Mutations in a minibinder against a cyclophilin-like domain-containing protein

The binder covered a surface formed by the N-terminal helices of the target, the loop that follows them, and neighbouring strands and loops, where hydrophobic side chains lie among acidic ones. The target was a cyclophilin-like domain-containing protein from an unclassified Anaerocolumna, possibly one domain of it, and the binder was a 74-residue design with two helices. All structures and outcomes were computed, and none was measured experimentally.

Target sequence: MTFKEALEDDLEVFFNLDEFAEIHIIDGVEMPIIMDEDALEELKVTQDVDYDGIYKSVLLFYAKTSDIGSKPAINALMEIDDNMYKVIGASSNGDVLKIIVGWYED

Starting binder sequence: QLKEIEKIAIVLQKMIKRLKKQLQQVIKEMKKAKNSNKKKKKQLRKEKKEIKRQFRILLRIRFSNFGKAAKLLQ

Backbone model:
């Protein structure tokens, strides 16, 4: 098994594993995503950013690049399960996107 | 550098496969557990939560360590 094949196999395990990955609707498209509340808390501490002081709701999740298409632009709007969010962070490792979204509601 | 990354990928895949089996077994045991056995169901929910936490750690490791390596191999 090649390194590339191992990475591809492991990717599909993460995103097809019942109760770990969950199907959500993102901009009208059903896809598996993985919420990571622990990574969000670590980001707040290590980068000294208080998202809770700015946004009422903040989510950090992973999605396959093939499902999203490309890294979303900062400040772009994104609908997740009938709720509107704004992209406040996005990074890519090539086959996975890590996306942070928030919503400020008056 | 590639040699170390390949070693990490092998270890990571082994850990992922082990956790997958563990999660599947816990889910199976939760389906078998009677509702009257509250202690067992609570234990299984705690085990499931911990296994999921470990999966998230492995995902973070893959995300952080293999982005650069995947680009180098392309």
């Amino acid at each position: 098994m090649t390194f590339k094949e191992a990475l591809e196999d492991d990717l599909e395990v993460f995103f097809n594993l019942d109760e770990f990955a969950e199907i959500h609707i993102i901009d009208g498209v059903e896809m598996p995503i993985i919420m990571d509340e622990d990574a969000l808390e670590e980001l707040k501490v290590t980068q000294d950013v208080d998202y809770d002081g700015i946004y009422k709701s903040v989510l950090l999740f992973y999605a396959k690049t093939s499902d999203i298409g490309s890294k979303p632009a900062i400040n772009a709007l994104m609908e997740i399960d009938d709720n509107m969010y704004k992209v406040i962070g996005a990074s890519s490792n090539g086959d996975v996107l890590k996306i942070i979204v928030g919503w400020y509601e008056d | 550098q590639l040699k170390e990354i390949e070693k990490i990928a092998i270890v990571l895949q082994k850990m992922i496969k082990r956790l997958k089996k563990q999660l599947q077994q816990v889910i199976k045991e939760m389906k078998k557990a009677k509702n009257s056995n509250k202690k067992k169901k609570k234990q299984l929910r705690k085990e499931k939560k911990e296994i999921k936490r470990q999966f998230r750690i492995l995902l973070r490791i893959r995300f952080s360590n293999f982005g650069k390596a995947a680009k180098l191999l392309q």

Each mutant was made from, and compared with, the best design so far, initially the starting binder. All mutations were in the binder.

(1) R62K was predicted to destabilize the complex severely. Arg62, in the binder's second helix, had hydrogen-bonded to the backbone of target Leu7 and formed a salt bridge with target Asp95. Lysine lost both and paired with target Asp10, which lost its hydrogen bond to binder Gln13. Positive charge alone was apparently insufficient, perhaps because a single amino group could not span the same partners. Arginine was retained.

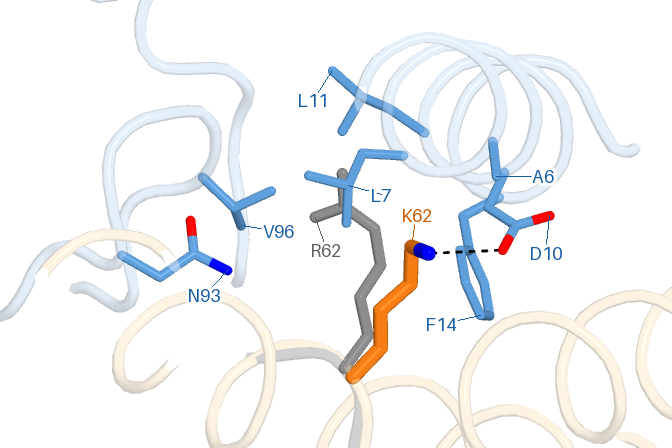
R62K near target Leu7, Asp10, Leu11 and Phe14, with the old side chain in gray, the new one in orange and target residues in blue. These views use one predicted model apiece and draw its polar contacts as dashes; the discussion ignores those that don't recur across predictions.

(2) R60G+G67A left the predicted stability essentially unchanged and was not kept. In the second helix, Gly60 gave up the arginine's salt bridges to target Asp36 and Glu42, while Ala67 settled against target Asn93. Either those bridges contributed little or the alanine offset their loss.

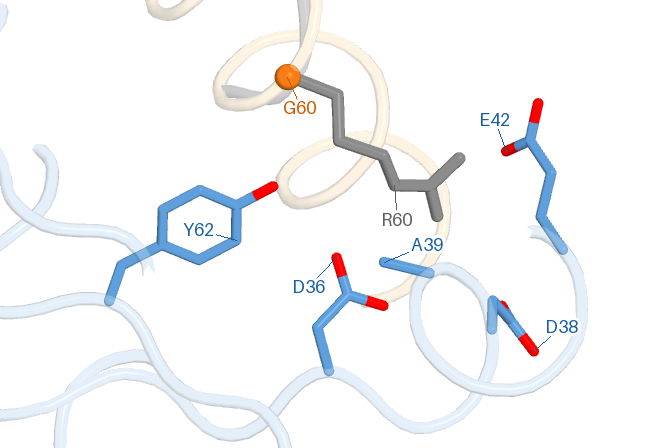
R60G with target Asp36, Asp38, Ala39 and Glu42.

(3) I16V+R60K had no appreciable predicted effect and was set aside. Val16, in the first helix, covered target Asp10, Val13 and Phe14 as isoleucine had. Lys60 kept the salt bridge to target Asp36 but not Glu42. The hydrogen bond from binder Gln13 disappeared again, suggesting that its loss alone did not explain mutant 1.

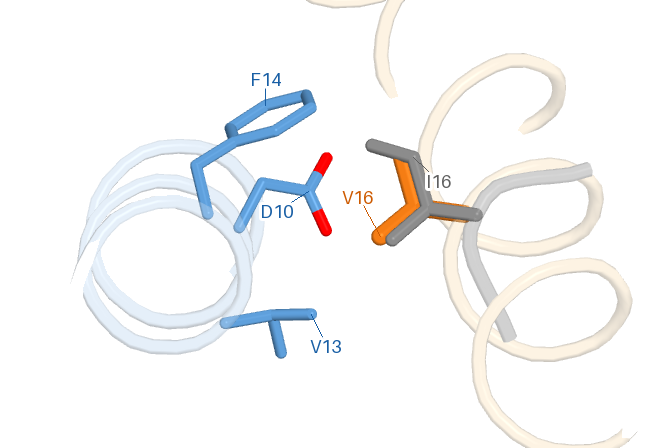
I16V with target Asp10, Val13 and Phe14.

(4) F55M was predicted to stabilize the complex. Phe55, in the second helix, had lain against target Phe14, Leu17 and Phe20. Methionine kept the phenylalanine contacts but released Leu17, and binder Lys20 reached target Val13. The contacts offered no clear explanation, although a long, flexible side chain may fit between the aromatic rings more easily than another ring. This became the best design so far.

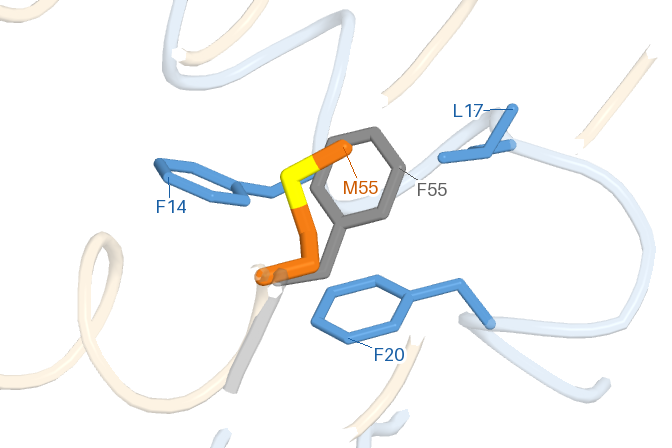
F55M with target Phe14, Leu17 and Phe20.

(5) R53E was neutral for predicted stability and was not adopted. Arg53, in the second helix, had only grazed target Asp38. Glutamate placed a like charge near that residue without an evident penalty, as might be expected at the solvent-exposed edge of an interface.

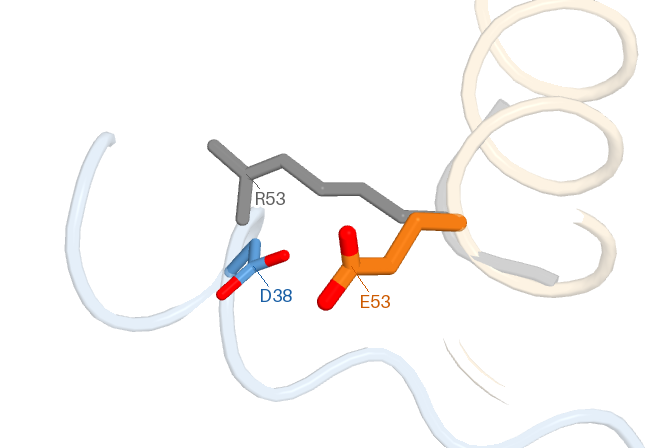
R53E with target Asp38.

(6) I27K+K52V was predicted to destabilize the complex and was discarded. Lys27, in the first helix, added a salt bridge to target Glu19. Across the helix pair, however, Val52 lost the lysine's hydrogen bond to the Glu19 backbone and its packing against target Phe20. The bridge from binder Lys48 to Glu19 also broke. The new charge pair probably could not replace the original hold on this loop.

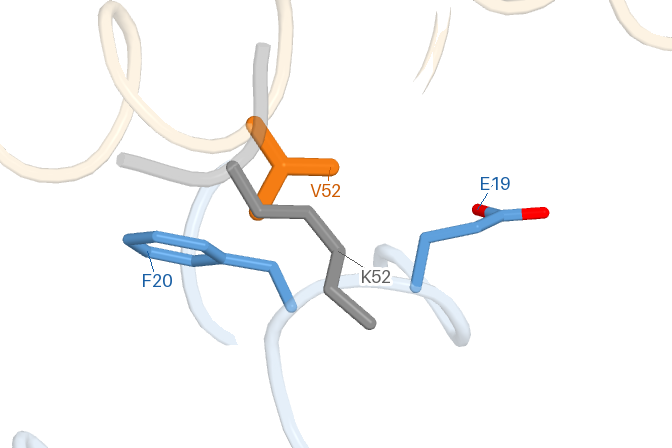
K52V with target Glu19 and Phe20.

(7) For I16L+K20I+L59M, the prediction was a strongly destabilized complex, and none of the mutations was retained. Leu16 kept the same partners, Ile20 added target Leu17, and Met59 added target Val96 to the leucine's contacts with target Phe14, Ile34 and Tyr62. Binder Gln13 lost its hydrogen bond, and binder Lys48 and Lys52 lost some packing. More hydrophobic contact evidently did not ensure a better fit, but the cause could not be assigned to one mutation.

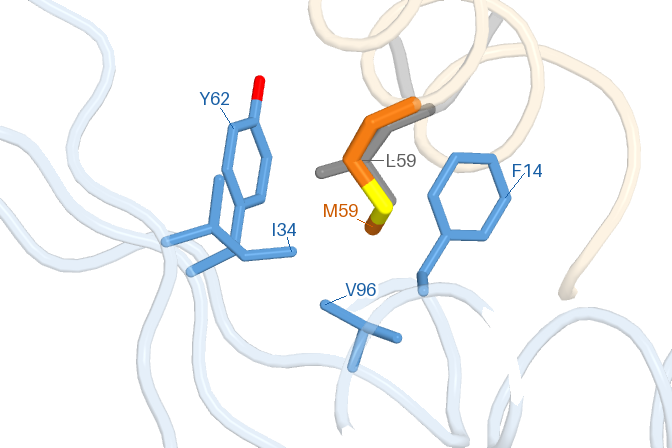
L59M with target Phe14, Ile34, Tyr62 and Val96.

(8) Q13N+R62Y was predicted to make the complex more stable and became the best design so far. The shorter Asn13, in the first helix, kept the hydrogen bond to target Asp10 and added others to target Asp9 and the Ala6 backbone. Binder Tyr62 hydrogen-bonded to the target's Leu7 backbone and Asp95, the partners lysine had lost, while lying against target Leu7, Asp10 and Phe14. Binder Lys17 also gained a salt bridge to target Asp9. Position 62 thus seemed to need reach and hydrogen bonding more than charge, although the two mutations were not tested separately.

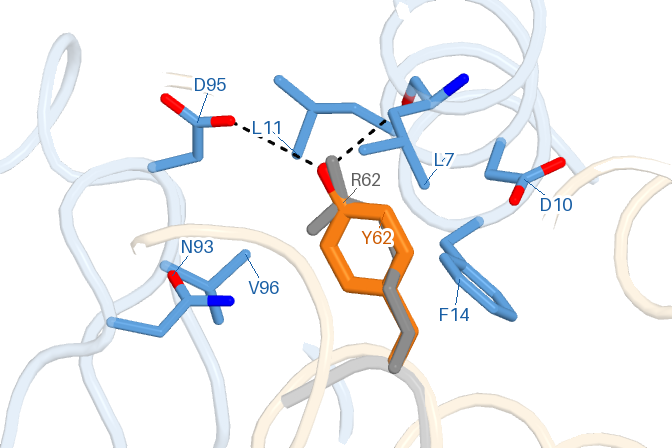
R62Y with target Leu7, Asp10, Phe14 and Asp95.

(9) K20A+M30E neither stabilized nor destabilized the predicted complex and was not carried forward. In the first helix, Ala20 lost target Val13 but still touched target Leu17, which binder Gln24 now also reached. Glu30 replaced a methionine with no stable target contact and lay near the like charge of target Glu19. Both positions appeared peripheral.

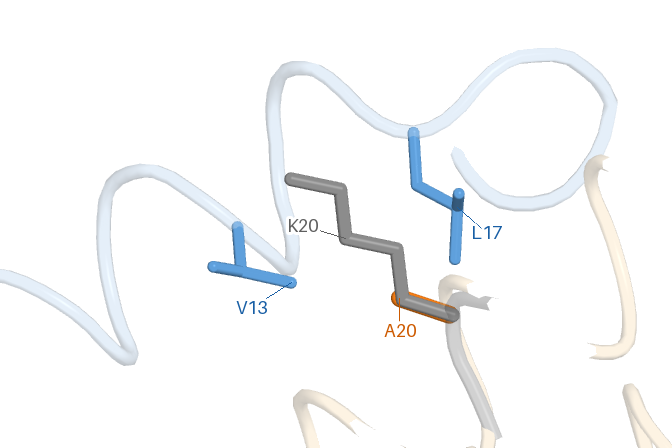
K20A with target Val13 and Leu17.

(10) A large predicted destabilization followed K52M+L59V+R60F, which was rejected. Met52 could not supply the lysine's hydrogen bond to the backbone of target Glu19. The shorter Val59 exchanged target Ile34 for Phe20, and Phe60 lost the salt bridges to target Asp36 and Glu42. Since mutant 2 had tolerated losing those bridges, positions 52 and 59 were the likelier causes, though an aromatic ring near the acidic patch may have contributed.

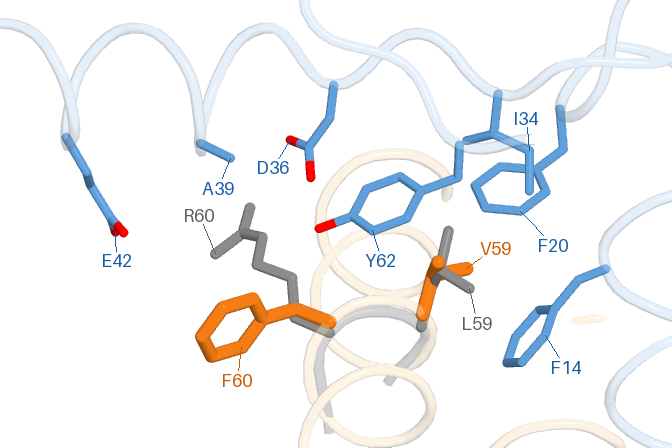
L59V and R60F with target Phe14, Phe20, Ile34, Asp36 and Glu42.

(11) I10L+F66V+A69H was predicted to stabilize the complex, and all three mutations were carried forward. Leu10, in the first helix, only brushed the target's N-terminus, where isoleucine had rested against Met1. Late in the second helix, Val66 gave up target Phe3, kept Leu7 and gained Asn93, while His69 covered Phe3, which alanine had scarcely reached. Binder Tyr62 also packed against target Asp95. A smaller residue at 66 and a larger one at 69 may have suited this surface, but their separate effects were unknown.

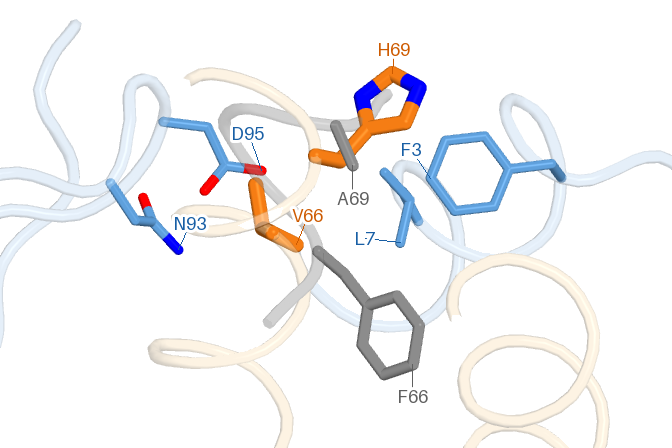
F66V and A69H with target Phe3, Leu7, Asn93 and Asp95.

(12) K20L+A70G was predicted to destabilize the complex greatly and was dropped. Leu20 touched target Val13 and Leu17 just as lysine had, and Gly70 lost only a glancing contact with target Asn93. Elsewhere, binder Lys52 lost its salt bridge to target Glu19, and binder Tyr62 shifted toward target Asn93 and Val96. The local changes hardly accounted for so large an effect. Glycine may have loosened the helix end, or a branched residue at 20, also present in mutant 7, may have displaced the helices.

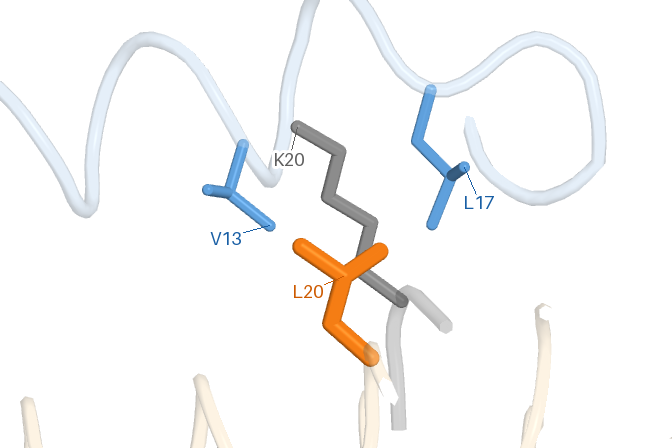
K20L with target Val13 and Leu17.

(13) With L10F+N13Q+A70E, predicted stability stayed about the same, and the mutant was not kept. Phe10 lay against target Thr2, Phe3 and Ala6, and Glu70 against target Gly94. Gln13 lost the asparagine's hydrogen bonds to target Asp9 and Asp10, and binder Lys17 lost its salt bridge. Either the added packing compensated or this polar network was dispensable.

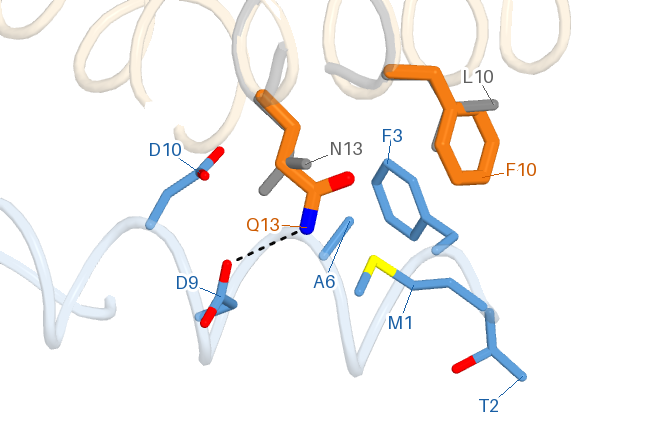
N13Q and L10F with target Met1, Thr2, Phe3, Ala6, Asp9 and Asp10.

(14) I16V+F63A gave a complex predicted to be less stable and was discarded. Val16 again preserved its contacts. Phe63, in the second helix, had filled a site lined by target Tyr62, Ser91, Ser92, Asn93, Val96, Leu97 and Lys98. Alanine reached only Tyr62 and Val96, while keeping a backbone hydrogen bond to Asn93. As I16V had been tolerated in mutant 3, emptying this site was the probable cause.

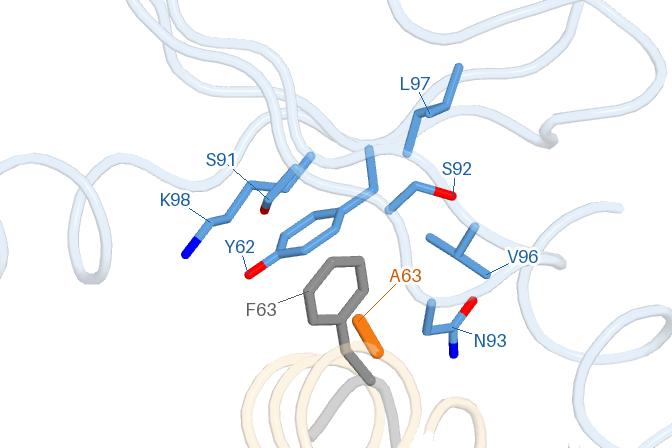
F63A with target Tyr62, Ser91, Asn93, Val96 and Lys98.

(15) K17H+M55T+L58I was predicted to destabilize the complex sharply and was not retained. His17 replaced the salt bridge to target Asp9 with a hydrogen bond. Thr55 still touched target Phe14 and Phe20, and Ile58, like leucine, only skimmed Phe14. Binder Tyr62 lost its hold on target Asp95. Short, polar threonine may have covered the rings poorly, and two β-branched residues may have strained the helix, but neither effect was isolated.

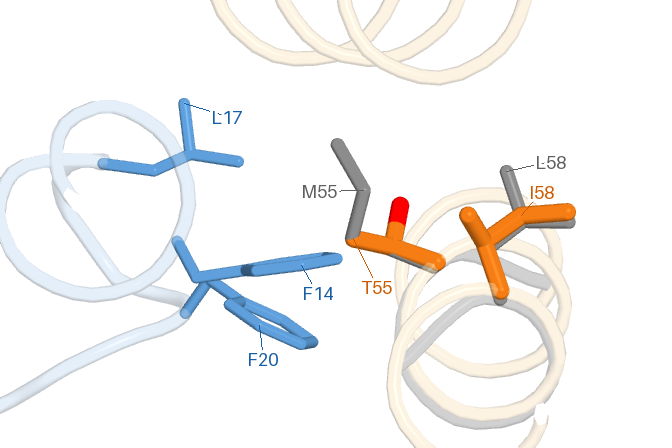
M55T and L58I with target Phe14, Leu17 and Phe20.

(16) A9V+K48P lowered the predicted stability and was rejected. Val9, in the first helix, added target Leu7 to its contact with Phe3, though binder Ile5 lost Phe3. Pro48 abandoned the lysine's packing and salt bridge with target Glu19. That loss, together with proline's tendency to disrupt helices, was a plausible explanation.

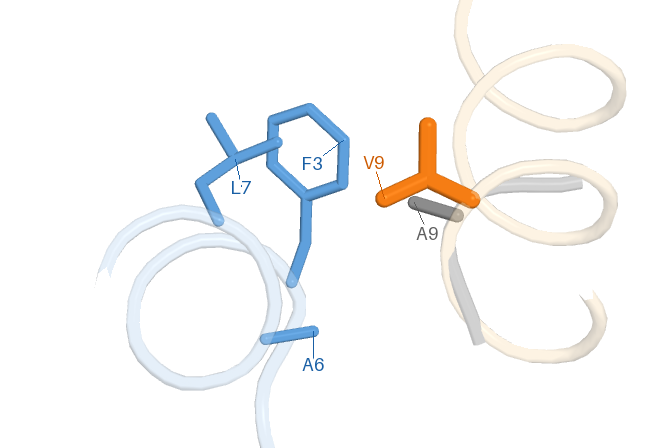
A9V with target Phe3, Ala6 and Leu7.

(17) A9Y+F63R was predicted to destabilize the complex substantially and was set aside. Tyr9 lay against target Phe3 and Leu7. Arg63 hydrogen-bonded to target Ser91 but lost the ring's packing against target Ser92, Leu97 and Lys98, and brought positive charge close to that lysine. Together with mutant 14, this suggested that the site preferred a large uncharged residue, although crowding at position 9 could not be excluded.

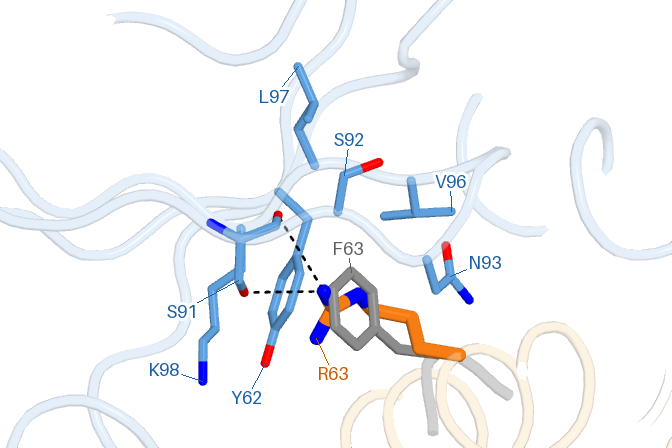
F63R with target Tyr62, Ser91, Asn93, Val96 and Lys98.

(18) R56K made little difference to predicted stability and was not adopted. Arg56, in the second helix, had rested on target Phe20 and formed salt bridges with target Asp36 and Asp38. Lysine kept Phe20 and instead bonded to target Glu37 and the Met35 backbone. This acidic stretch apparently offered partners for either basic side chain.

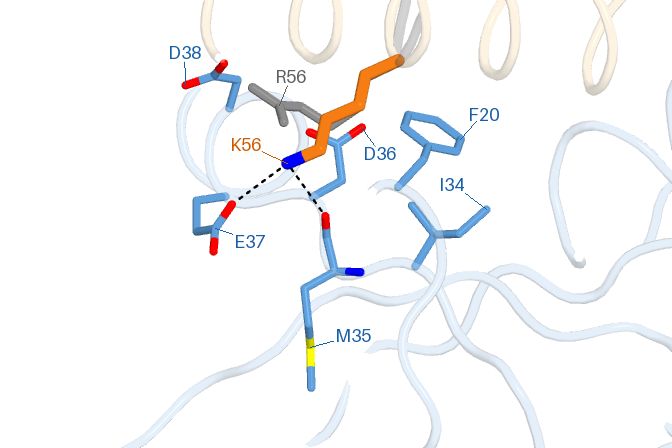
R56K with target Phe20, Met35, Asp36, Glu37 and Asp38.

The best design overall was mutant 11, which carried I10L+Q13N+F55M+R62Y+F66V+A69H. Its interface was modelled with confidence, and its complex was predicted to be far more stable than the starting one.

Final binder sequence: QLKEIEKIALVLNKMIKRLKKQLQQVIKEMKKAKNSNKKKKKQLRKEKKEIKRQMRILLRIYFSNVGKHAKLLQ

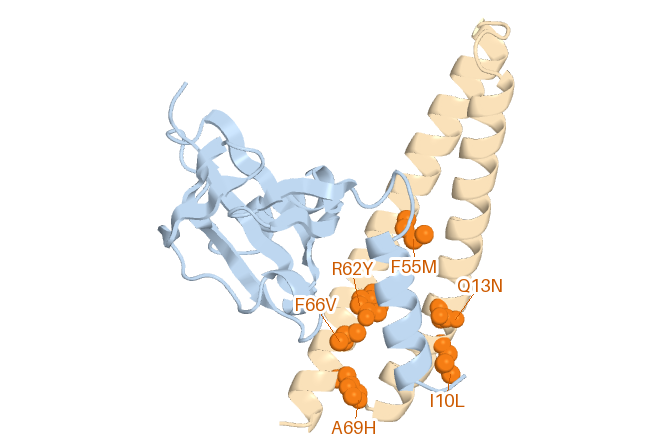
The whole final complex, with the target in pale blue, the binder in pale orange and side chains that differ from the start as orange spheres.

Overall, the predictions favored a binder whose second helix carried a closely fitted, largely hydrophobic core. Flexible Met55 lay over target Phe14 and Phe20, Leu59 reached target Ile34, and aromatic Phe63 filled the site beside target Val96 and Lys98. Binder position 62 favored a long side chain, tyrosine or arginine, able to bond to both the target's Leu7 backbone and Asp95. Binder Val66 and His69, introduced together, covered target Leu7 and Phe3, while a medium-sized aliphatic residue at 16 sat against target Val13 and Phe14.

Around this core, the predictions favored lysines at binder positions 48 and 52 to hold the target's Glu19 loop. Binder Asn13 and Lys17 complemented target Asp9 and Asp10 but appeared less essential, and binder positions 30, 53, 56 and 60 tolerated some substitution. The clearest binder change to avoid was lysine at 62. Evidence from combined mutations also argued against alanine or arginine at 63, nonpolar residues at 52, threonine at 55, replacement of Leu59, branched hydrophobic residues at 20, and proline at 48 or glycine at 70.